Client: The target is phosphoglycerate mutase from Mycobacteriales, possibly a single domain of it: MGKLILVRHGQTEANVERRLDTRLPGARLTDFGESQAQAFGLSVAGTAPRALVASLALRARQTAQFVERESGIATQVREGIHEAQAGELEDRSDRESHELFMKVYHSWHAGDLGVRVPGGESGHDILERYVPVLRSLREEFLEEPADDAEPGSGDVLVVSHGAAIRLVAAHLAGINGAFSANTHLDNTQTVELVPTADGGWRCVRWGLLVPPFEPFASAGPDDPMG

The starting design is a 90-residue minibinder: MSKDYLNLFKAVIAPRTDKGRSILEFIKVRLDPDDPNIEEIIEEESEKVLELAEEIVDAVPEDEDYTLLVAIGVVLNGKSKLLKKIRVKR

Folding the sequences together gives this model.
């Protein structure tokens, strides 16, 4: 069975500066970020994924370019899978702005999807634009049998963004909100979803972790943009 | 919490056999930018990653090809610098 593999883009100049960078097209990859993208591309080159998809953000397209170079799979760009919009906090790098964004982000994972940074998106807004794209990719690529003798065959790779990936994956796969809100997804790490027969999704990987996805008692708030 | 890191990255890509998959590891080591030994720490942690990469490559069977990529970068005072990048193909 093929998987939907959500990949966080490589390190950017904004990540390094701790700058909230959510508007399109956004910051470019750093040289280290390009190396991360190249390594991810090498790691999937022999697996014959069915599709490679990127958000409109420059950092996502650049990450996908390195994956394409190593794998030979042409990049498709899709609207709707860009990062959670930070509104009035855009371009801010100070601790208070990050704490406010994190508070809003945590509220979404606690089930309060209507909360937003002023001028930004709510959890509802993100799900409304993102989930239909994943449904379309499922219908186009993941309803065909995968060759079980070829690891990674039938997979769909989606290069997207830390906060958006975590919210959407937690929503679709029913992941404990305390886990999803507090468990970081680093640059070029993945969240992997298997389509289920009832039309749902099951998460089989979150970064370096596999199920069960349970929060640690001492976990503090995590900054998904870091 | 320090916001400065040594980003150590190791990927060993062996050819696909009916059983193999690529190995991809990403390691962060927190740095204190005021540590007087910071350059020694960076060198020591970098050497550990290079030694581990060599051990993995040495374990690849002689009749298998591989690609090794190692990237070592640092984030210090809001700037990223790529310290070392090695790509080897056999």
């Amino acid at each position: 069975m093929g998987k939907l593999i959500l990949v966080r883009h490589g390190q950017t100049e904004a990540n390094v500066e701790r700058r909230l960078d959510t508007r399109l097209p956004g910051a470019r990859l750093t040289d280290f970020g390009e190396s991360q993208a190249q390594a991810f591309g090498l790691s999937v080159a022999g697996t014959a994924p069915r599709a490679l998809v990127a958000s409109l953000a420059l950092r996502a397209r650049q990450t996908a370019q390195f994956v394409e170079r190593e794998s030979g799979i042409a990049t498709q760009v899709r609207e709707g899978i860009h990062e959670a919009q930070a509104g009035e906090l855009e371009d801010r790098s100070d601790r208070e702005s990050h704490e406010l964004f994190m508070k809003v982000y945590h509220s979404w994972h606690a089930g309060d999807l209507g909360v937003r940074v002023p001028g930004g998106e709510s959890g509802h807004d993100i799900l409304e634009r993102y989930v239909p794209v994943l449904r379309s990719l499922r219908e186009e690529f993941l309803e065909e049998p995968a060759d079980d003798a070829e690891p990674g065959s039938g997979d769909v790779l989606v290069v997207s963004h830390g906060a958006a990936i975590r919210l959407v994956a937690a929503h679709l796969a029913g992941i404990n909100g305390a886990f999803s809100a507090n468990t970081h997804l680093d640059n070029t790490q993945t969240v992997e979803l298997v389509p289920t027969a009832d039309g749902g999704w099951r998460c089989v990987r979150w970064g370096l972790l596999v199920p069960p996805f349970e929060p640690f008692a001492s976990a503090g708030p995590d900054d998904p943009m870091g | 919490m320090s916001k400065d890191y040594l980003n150590l990255f190791k990927a060993v890509i062996a050819p696909r056999t009916d059983k193999g998959r690529s190995i991809l590891e990403f390691i962060k080591v927190r740095l204190d930018p005021d540590d007087p030994n910071i350059e020694e720490i960076i060198e020591e942690e970098s050497e550990k990653v290079l030694e581990l990469a060599e051990e993995i490559v040495d374990a690849v069977p002689e009749d298998e090809d591989y690609t090794l990529l190692v990237a070592i970068g640092v984030v210090l005072n809001g700037k990223s610098k790529l310290l070392k990048k090695i790509r080897v193909k056999r």

Where does it sit?

Consultant: Every structure here is computed, and every effect on binding is a judgment from how a structure prediction model rates the interface, with nothing measured. The binder lays four strands across the target helix bearing Phe32, Gln38, Ala39, Leu42 and Ser43. Binder Phe9, Ile13, Leu24, Leu69, Ala71 and Leu82 supply nonpolar packing. Around them, binder Ser80 and Lys85 hydrogen-bond to target Gln11 and Gln38, while binder Lys28 and Arg87 form salt bridges with target Asp186 and Glu70. Each step starts from the incumbent, the best design so far.

Client: What do M1S, Y5W and L6P do together in the binder's opening loop?

Consultant: They are predicted to be very harmful. None of the original residues holds a steady target contact, yet the variant cannot be placed with confidence. The contacts don't explain this, and no single swap can be blamed.

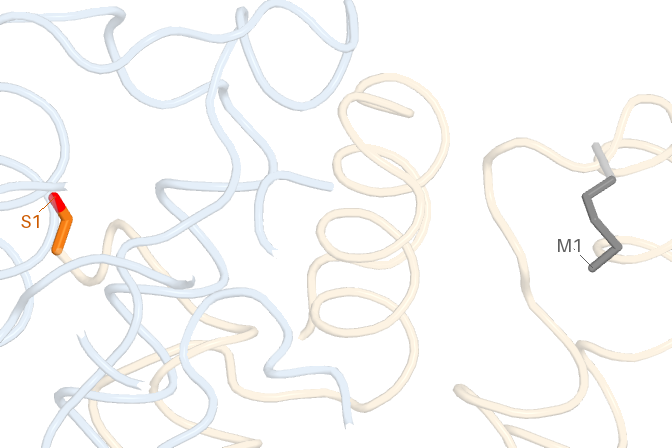
M1S overlaid on the earlier pose, with the old side chain gray and the new orange; target residues, blue in close-ups, are too distant to appear here. Only one of the repeated predictions is pictured each time, with dashes for its possible hydrogen bonds; the discussion ignores those that don't recur across predictions.

Client: And G73M, in the third strand?

Consultant: Predicted binding is far weaker. Binder Gly73 just grazes target Phe32, and with methionine no reliable pose emerges. Glycine has no side chain, so there may be little room for one here.

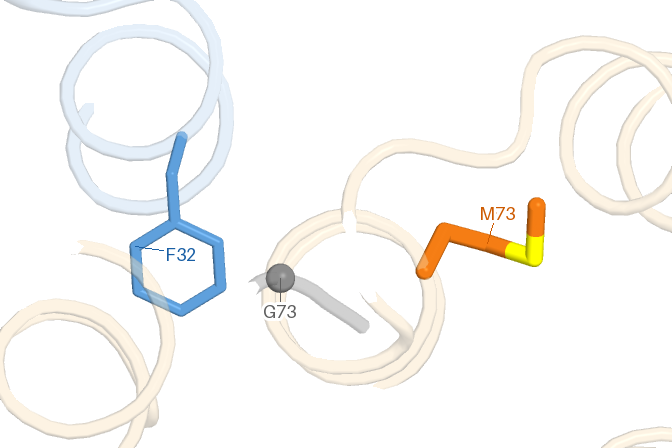
G73M overlaid on the earlier pose, beside target Phe32.

Client: How about L24I, in the second strand?

Consultant: It underperforms in silico. Binder Leu24 rests against target Ala39, whereas isoleucine only brushes Ala39 and Ser43. The two are equal in size, so branching nearer the backbone probably spoils the fit.

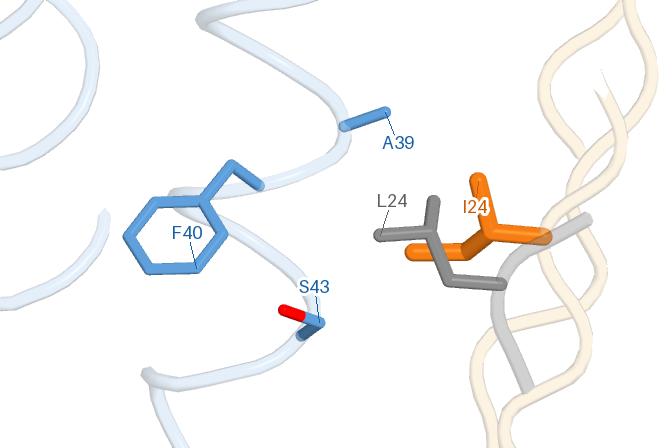
L24I with target Ala39, Phe40 and Ser43.

Client: What happens with L69T, in the third strand?

Consultant: It is far inferior by the score. Binder Leu69 covers target Gln38, Ala39 and Leu42, but threonine keeps only a faint touch on Leu42. Binder Leu24 picks up target Ser43, which apparently cannot compensate for a shorter, more polar residue over this nonpolar patch.

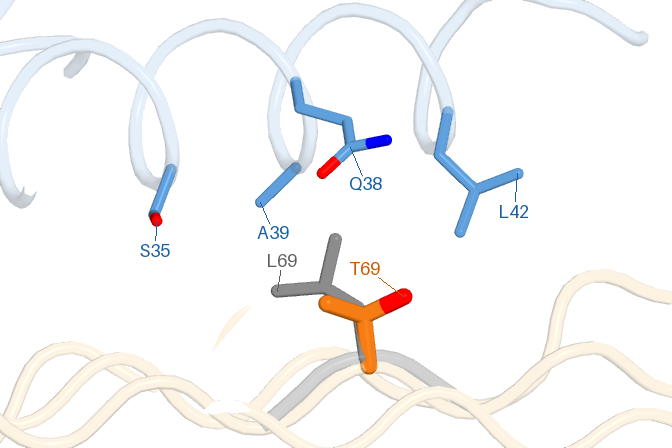
L69T with target Ser35, Gln38, Ala39 and Leu42.

Client: What about N7D in the opening loop, A59E in the helix and V75K in the third strand?

Consultant: Together they greatly weaken predicted binding. In the incumbent, binder Asn7 meets target Phe32, binder Val75 meets target Val16, and Ala59 has no lasting contact. The variant has no dependable placement. Putting charges against nonpolar residues could be costly, though this step doesn't separate the swaps.

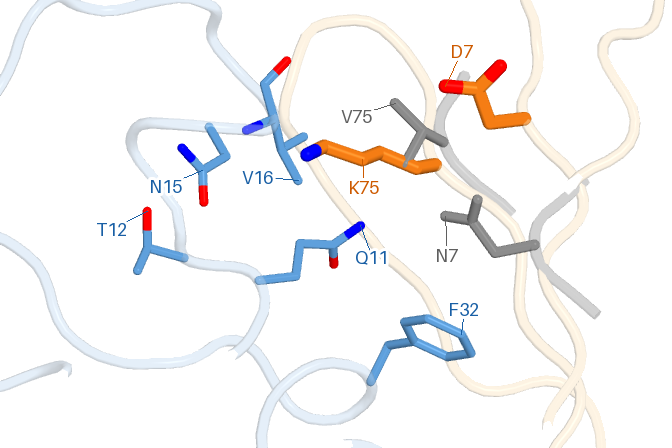
V75K and N7D overlaid on the earlier pose, with target Gln11, Thr12, Asn15, Val16 and Phe32.

Client: Does the charge reversal R16E, in the first strand, matter?

Consultant: It is predicted to be harmless but brings no gain, so the incumbent stays. Neither residue engages the target steadily, which may explain the tolerance. Binder Lys3 also loses its packing against target Arg18, at no evident cost.

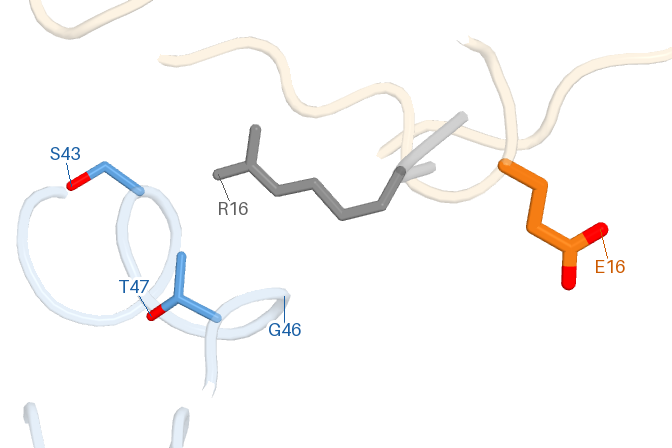
R16E with target Ser43, Gly46 and Thr47.

Client: And S80N, in the fourth strand?

Consultant: Predicted binding is much weaker. Binder Ser80 hydrogen-bonds to target Gln11 and nestles against Val16 and Thr30, while asparagine retains only Thr30. An amide can hydrogen-bond too, but it probably fits poorly where the small hydroxyl sits.

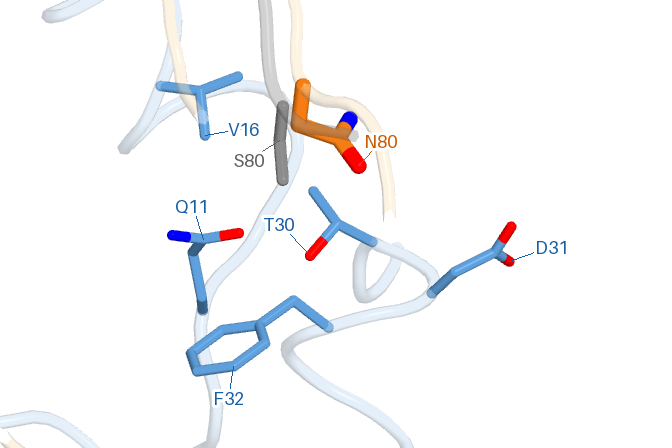
S80N with target Gln11, Val16, Thr30, Asp31 and Phe32.

Client: What does N7M do in the opening loop?

Consultant: It ties with the incumbent in silico and is not kept. Methionine leans on target Phe32 as asparagine does, so a greasier side chain seems to add nothing here.

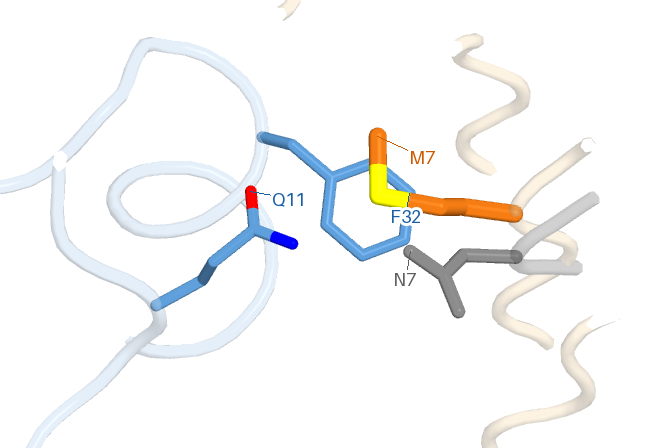
N7M with target Gln11 and Phe32.

Client: How does K3I in that loop fare alongside I72V and G73Y in the third strand?

Consultant: The combination underperforms badly in silico. Beforehand, binder Lys3 lies against target Arg18 despite their like charges, and binder Ile72 and Gly73 skim target Phe32. Afterwards the pose is uncertain, so any benefit from easing that repulsion is hidden.

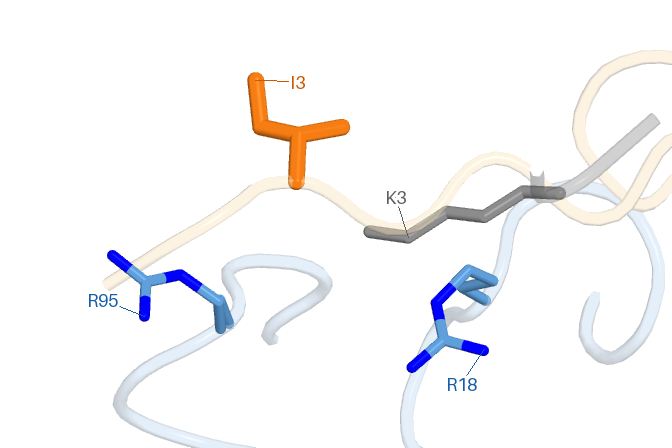
K3I overlaid on the earlier pose, with target Arg18 and Arg95.

Client: And G73Y alone?

Consultant: That is predicted to be very harmful. Glycine's light contact with target Phe32 again gives way to an unreliable pose. Tyrosine alone could therefore account for the previous step, though that doesn't clear the other swaps. As with methionine, bulk is the likely problem.

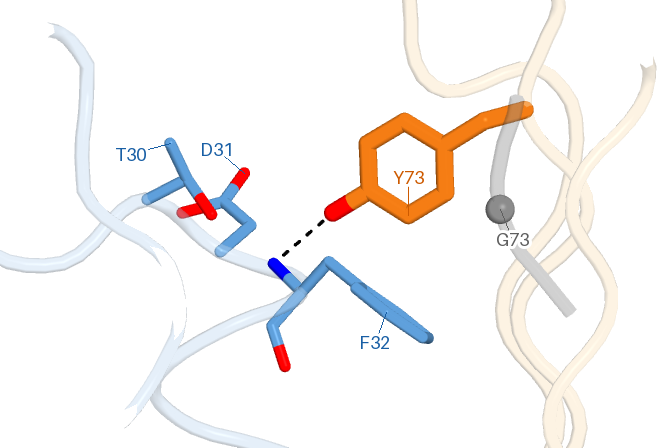
G73Y with target Thr30, Asp31 and Phe32.

Client: What about S80D?

Consultant: It is inferior by the score, though less severely than S80N. Aspartate keeps target Val16 and Thr30 but loses the Gln11 hydrogen bond. Binder Asn7, Phe9 and Leu82 also lose their packing against target Phe32, Ala39 and Asp31, respectively. Both serine replacements forfeit that bond, suggesting it matters.

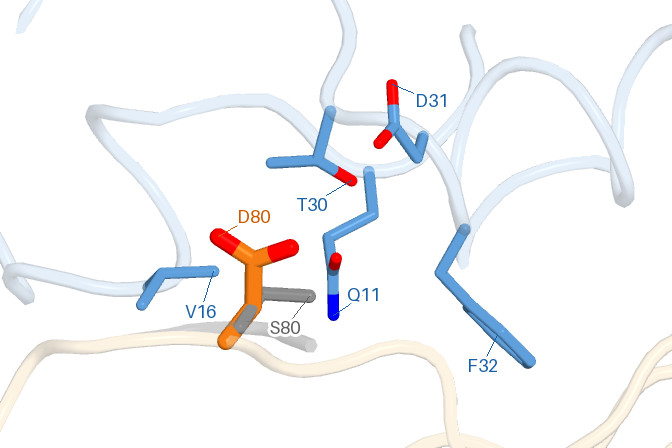
S80D with target Gln11, Val16, Thr30, Asp31 and Phe32.

Client: Suppose A11W and R16N, in the first strand, come with S80G?

Consultant: Predicted binding falls sharply, and no trustworthy pose remains. Binder Ala11 originally grazes target Ala39, so tryptophan might crowd the helix, while glycine removes the hydroxyl that bonds to target Gln11. Binder Arg16 has no stable contact to lose. The individual effects can't be separated.

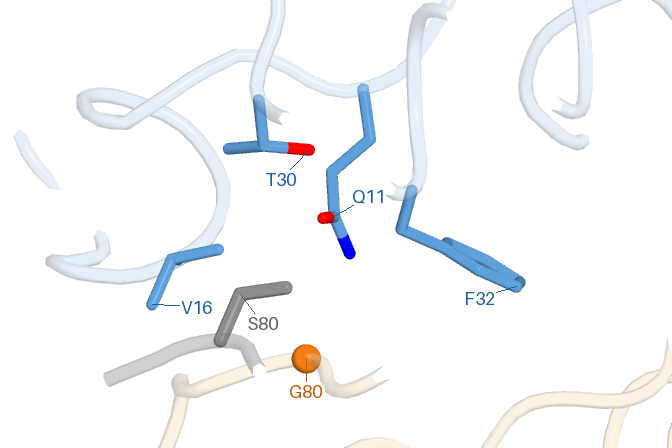
S80G with target Gln11, Val16, Thr30 and Phe32.

Client: What of I13F, R21M and A71F, across the first three strands?

Consultant: They are far inferior by the score, leaving the starting design as the incumbent. There, binder Ile13 sits against target Leu42 and Ser43, binder Ala71 against target Phe32, and Arg21 makes no consistent contact. The variant cannot be positioned reliably, perhaps because the new rings overfill an already packed face.

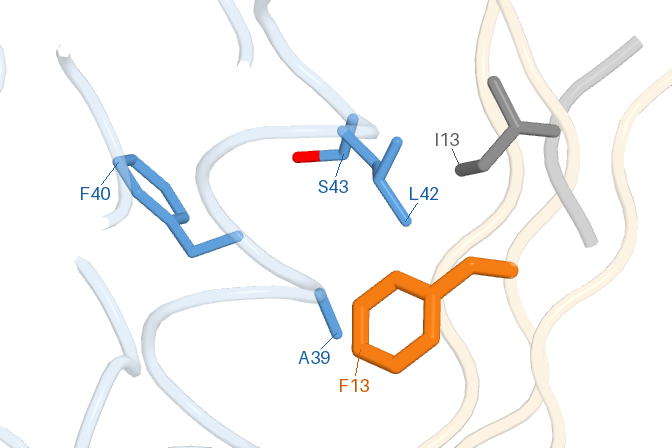
I13F overlaid on the earlier pose, with target Ala39, Phe40, Leu42 and Ser43.

Client: What of S2N and L6P in the opening loop, with S22V in the second strand?

Consultant: Predicted binding is far stronger, and this becomes the incumbent. Binder positions 2 and 6 previously lack steady contacts; now Asn2 brushes target Arg95 and Pro6 rests on target Arg18. At position 22, packing against target Ser43 gives way to a hydrogen bond between their backbones. Valine favors strands and proline stiffens loops, which may help set this geometry.

The pose also shifts. Binder Lys10 now lies against target Phe32 and forms a salt bridge with Asp186, and binder Val12 meets target Ala39. Binder Lys3 leaves target Arg18, and binder Asn7 and Phe9 leave Phe32. No swap earns the credit alone, and L6P also belongs to the unfavorable first step, so its company matters.

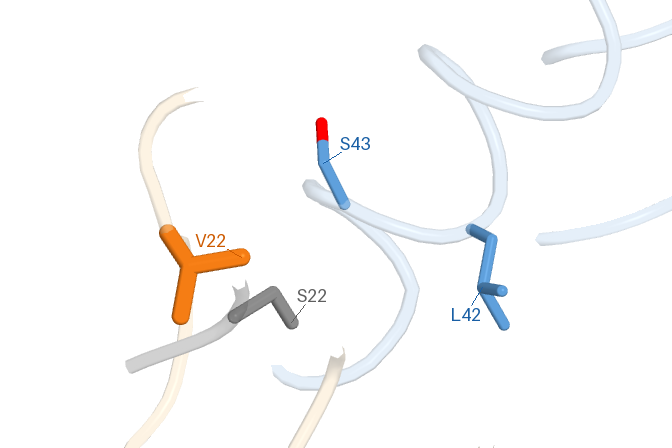
S22V with target Leu42 and Ser43.

Client: On that incumbent, what does P15L do in the first strand?

Consultant: It is predicted to be helpful and is carried forward. Proline has no steady contact, and leucine only skims target Leu42, but neighboring binder Arg16 gains a hydrogen bond to the Leu42 backbone. Meanwhile, binder Val22 loses its backbone bond to target Ser43, and binder Arg21 loses packing with target Val44 and a salt bridge to Glu192. Removing proline may let the strand settle into a better shape.

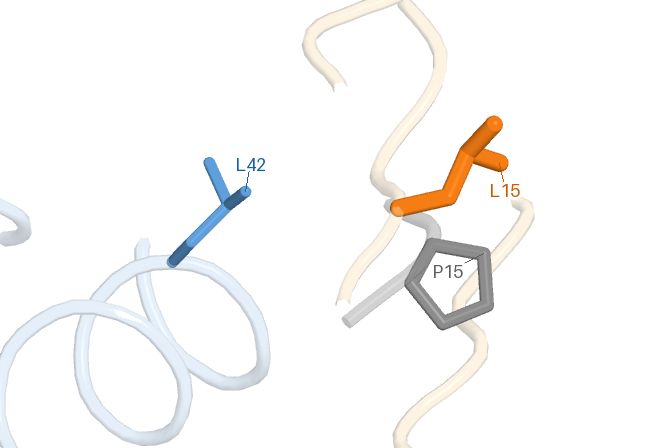
P15L with target Leu42.

Client: And L15V at the same position?

Consultant: Predicted binding is about the same, so Leu15 stays. Valine gives up the faint contact with target Leu42 without clear cost, suggesting that losing proline matters more than leucine's own packing.

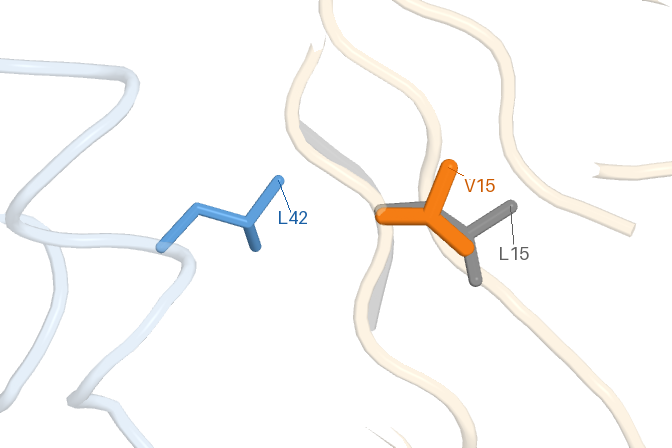
L15V with target Leu42.

Client: Which design comes out best overall?

Consultant: The one carrying S2N, L6P, P15L and S22V, which far outperforms the start in silico and has a confidently predicted interface: MNKDYPNLFKAVIALRTDKGRVILEFIKVRLDPDDPNIEEIIEEESEKVLELAEEIVDAVPEDEDYTLLVAIGVVLNGKSKLLKKIRVKR

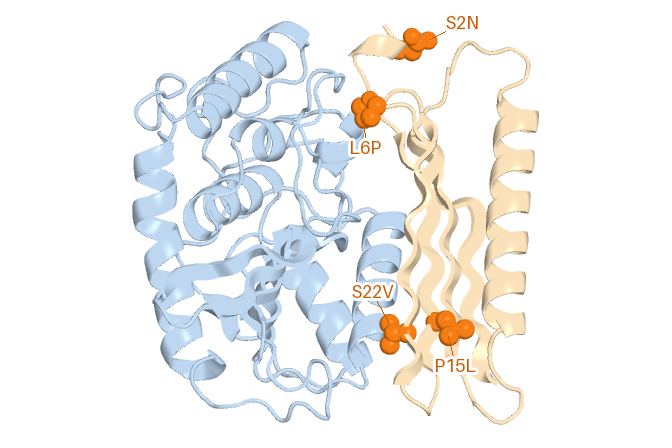
The final complex, with the target pale blue, the binder pale orange and side chains that differ from the start as orange spheres.

Client: So what does this target want from a binder?

Consultant: The predictions favor a sheet of closely fitting nonpolar side chains over the target helix. Binder Val12, Ala14, Leu24 and Leu69 surround target Ala39, with leucine preferred over isoleucine at 24 and threonine at 69. Binder Lys10, Ala71 and Leu82 cover target Phe32, with glycine favored nearby at 73. Binder Val75 meets target Val16, and binder Phe26 reaches target Thr188, Gln189 and Leu208.

Around that core, they favor a small hydroxyl at binder 80 for target Gln11, and Asn2, Pro6 and Val22 as a set. The final model also has binder Arg16 bonding to the backbone of target Leu42 and Ser43, and binder Lys85 to target Gln38. Salt bridges join binder Asp4 to target Arg95, Lys10 and Lys28 to target Asp186, and Arg87 to target Glu70, though no step tests those directly.

The predictions argue against bulk at binder 73, asparagine or aspartate at 80, and proline at 15. More tentatively, since those swaps come in groups, they disfavor new aromatic rings or charges where the sheet already fits closely.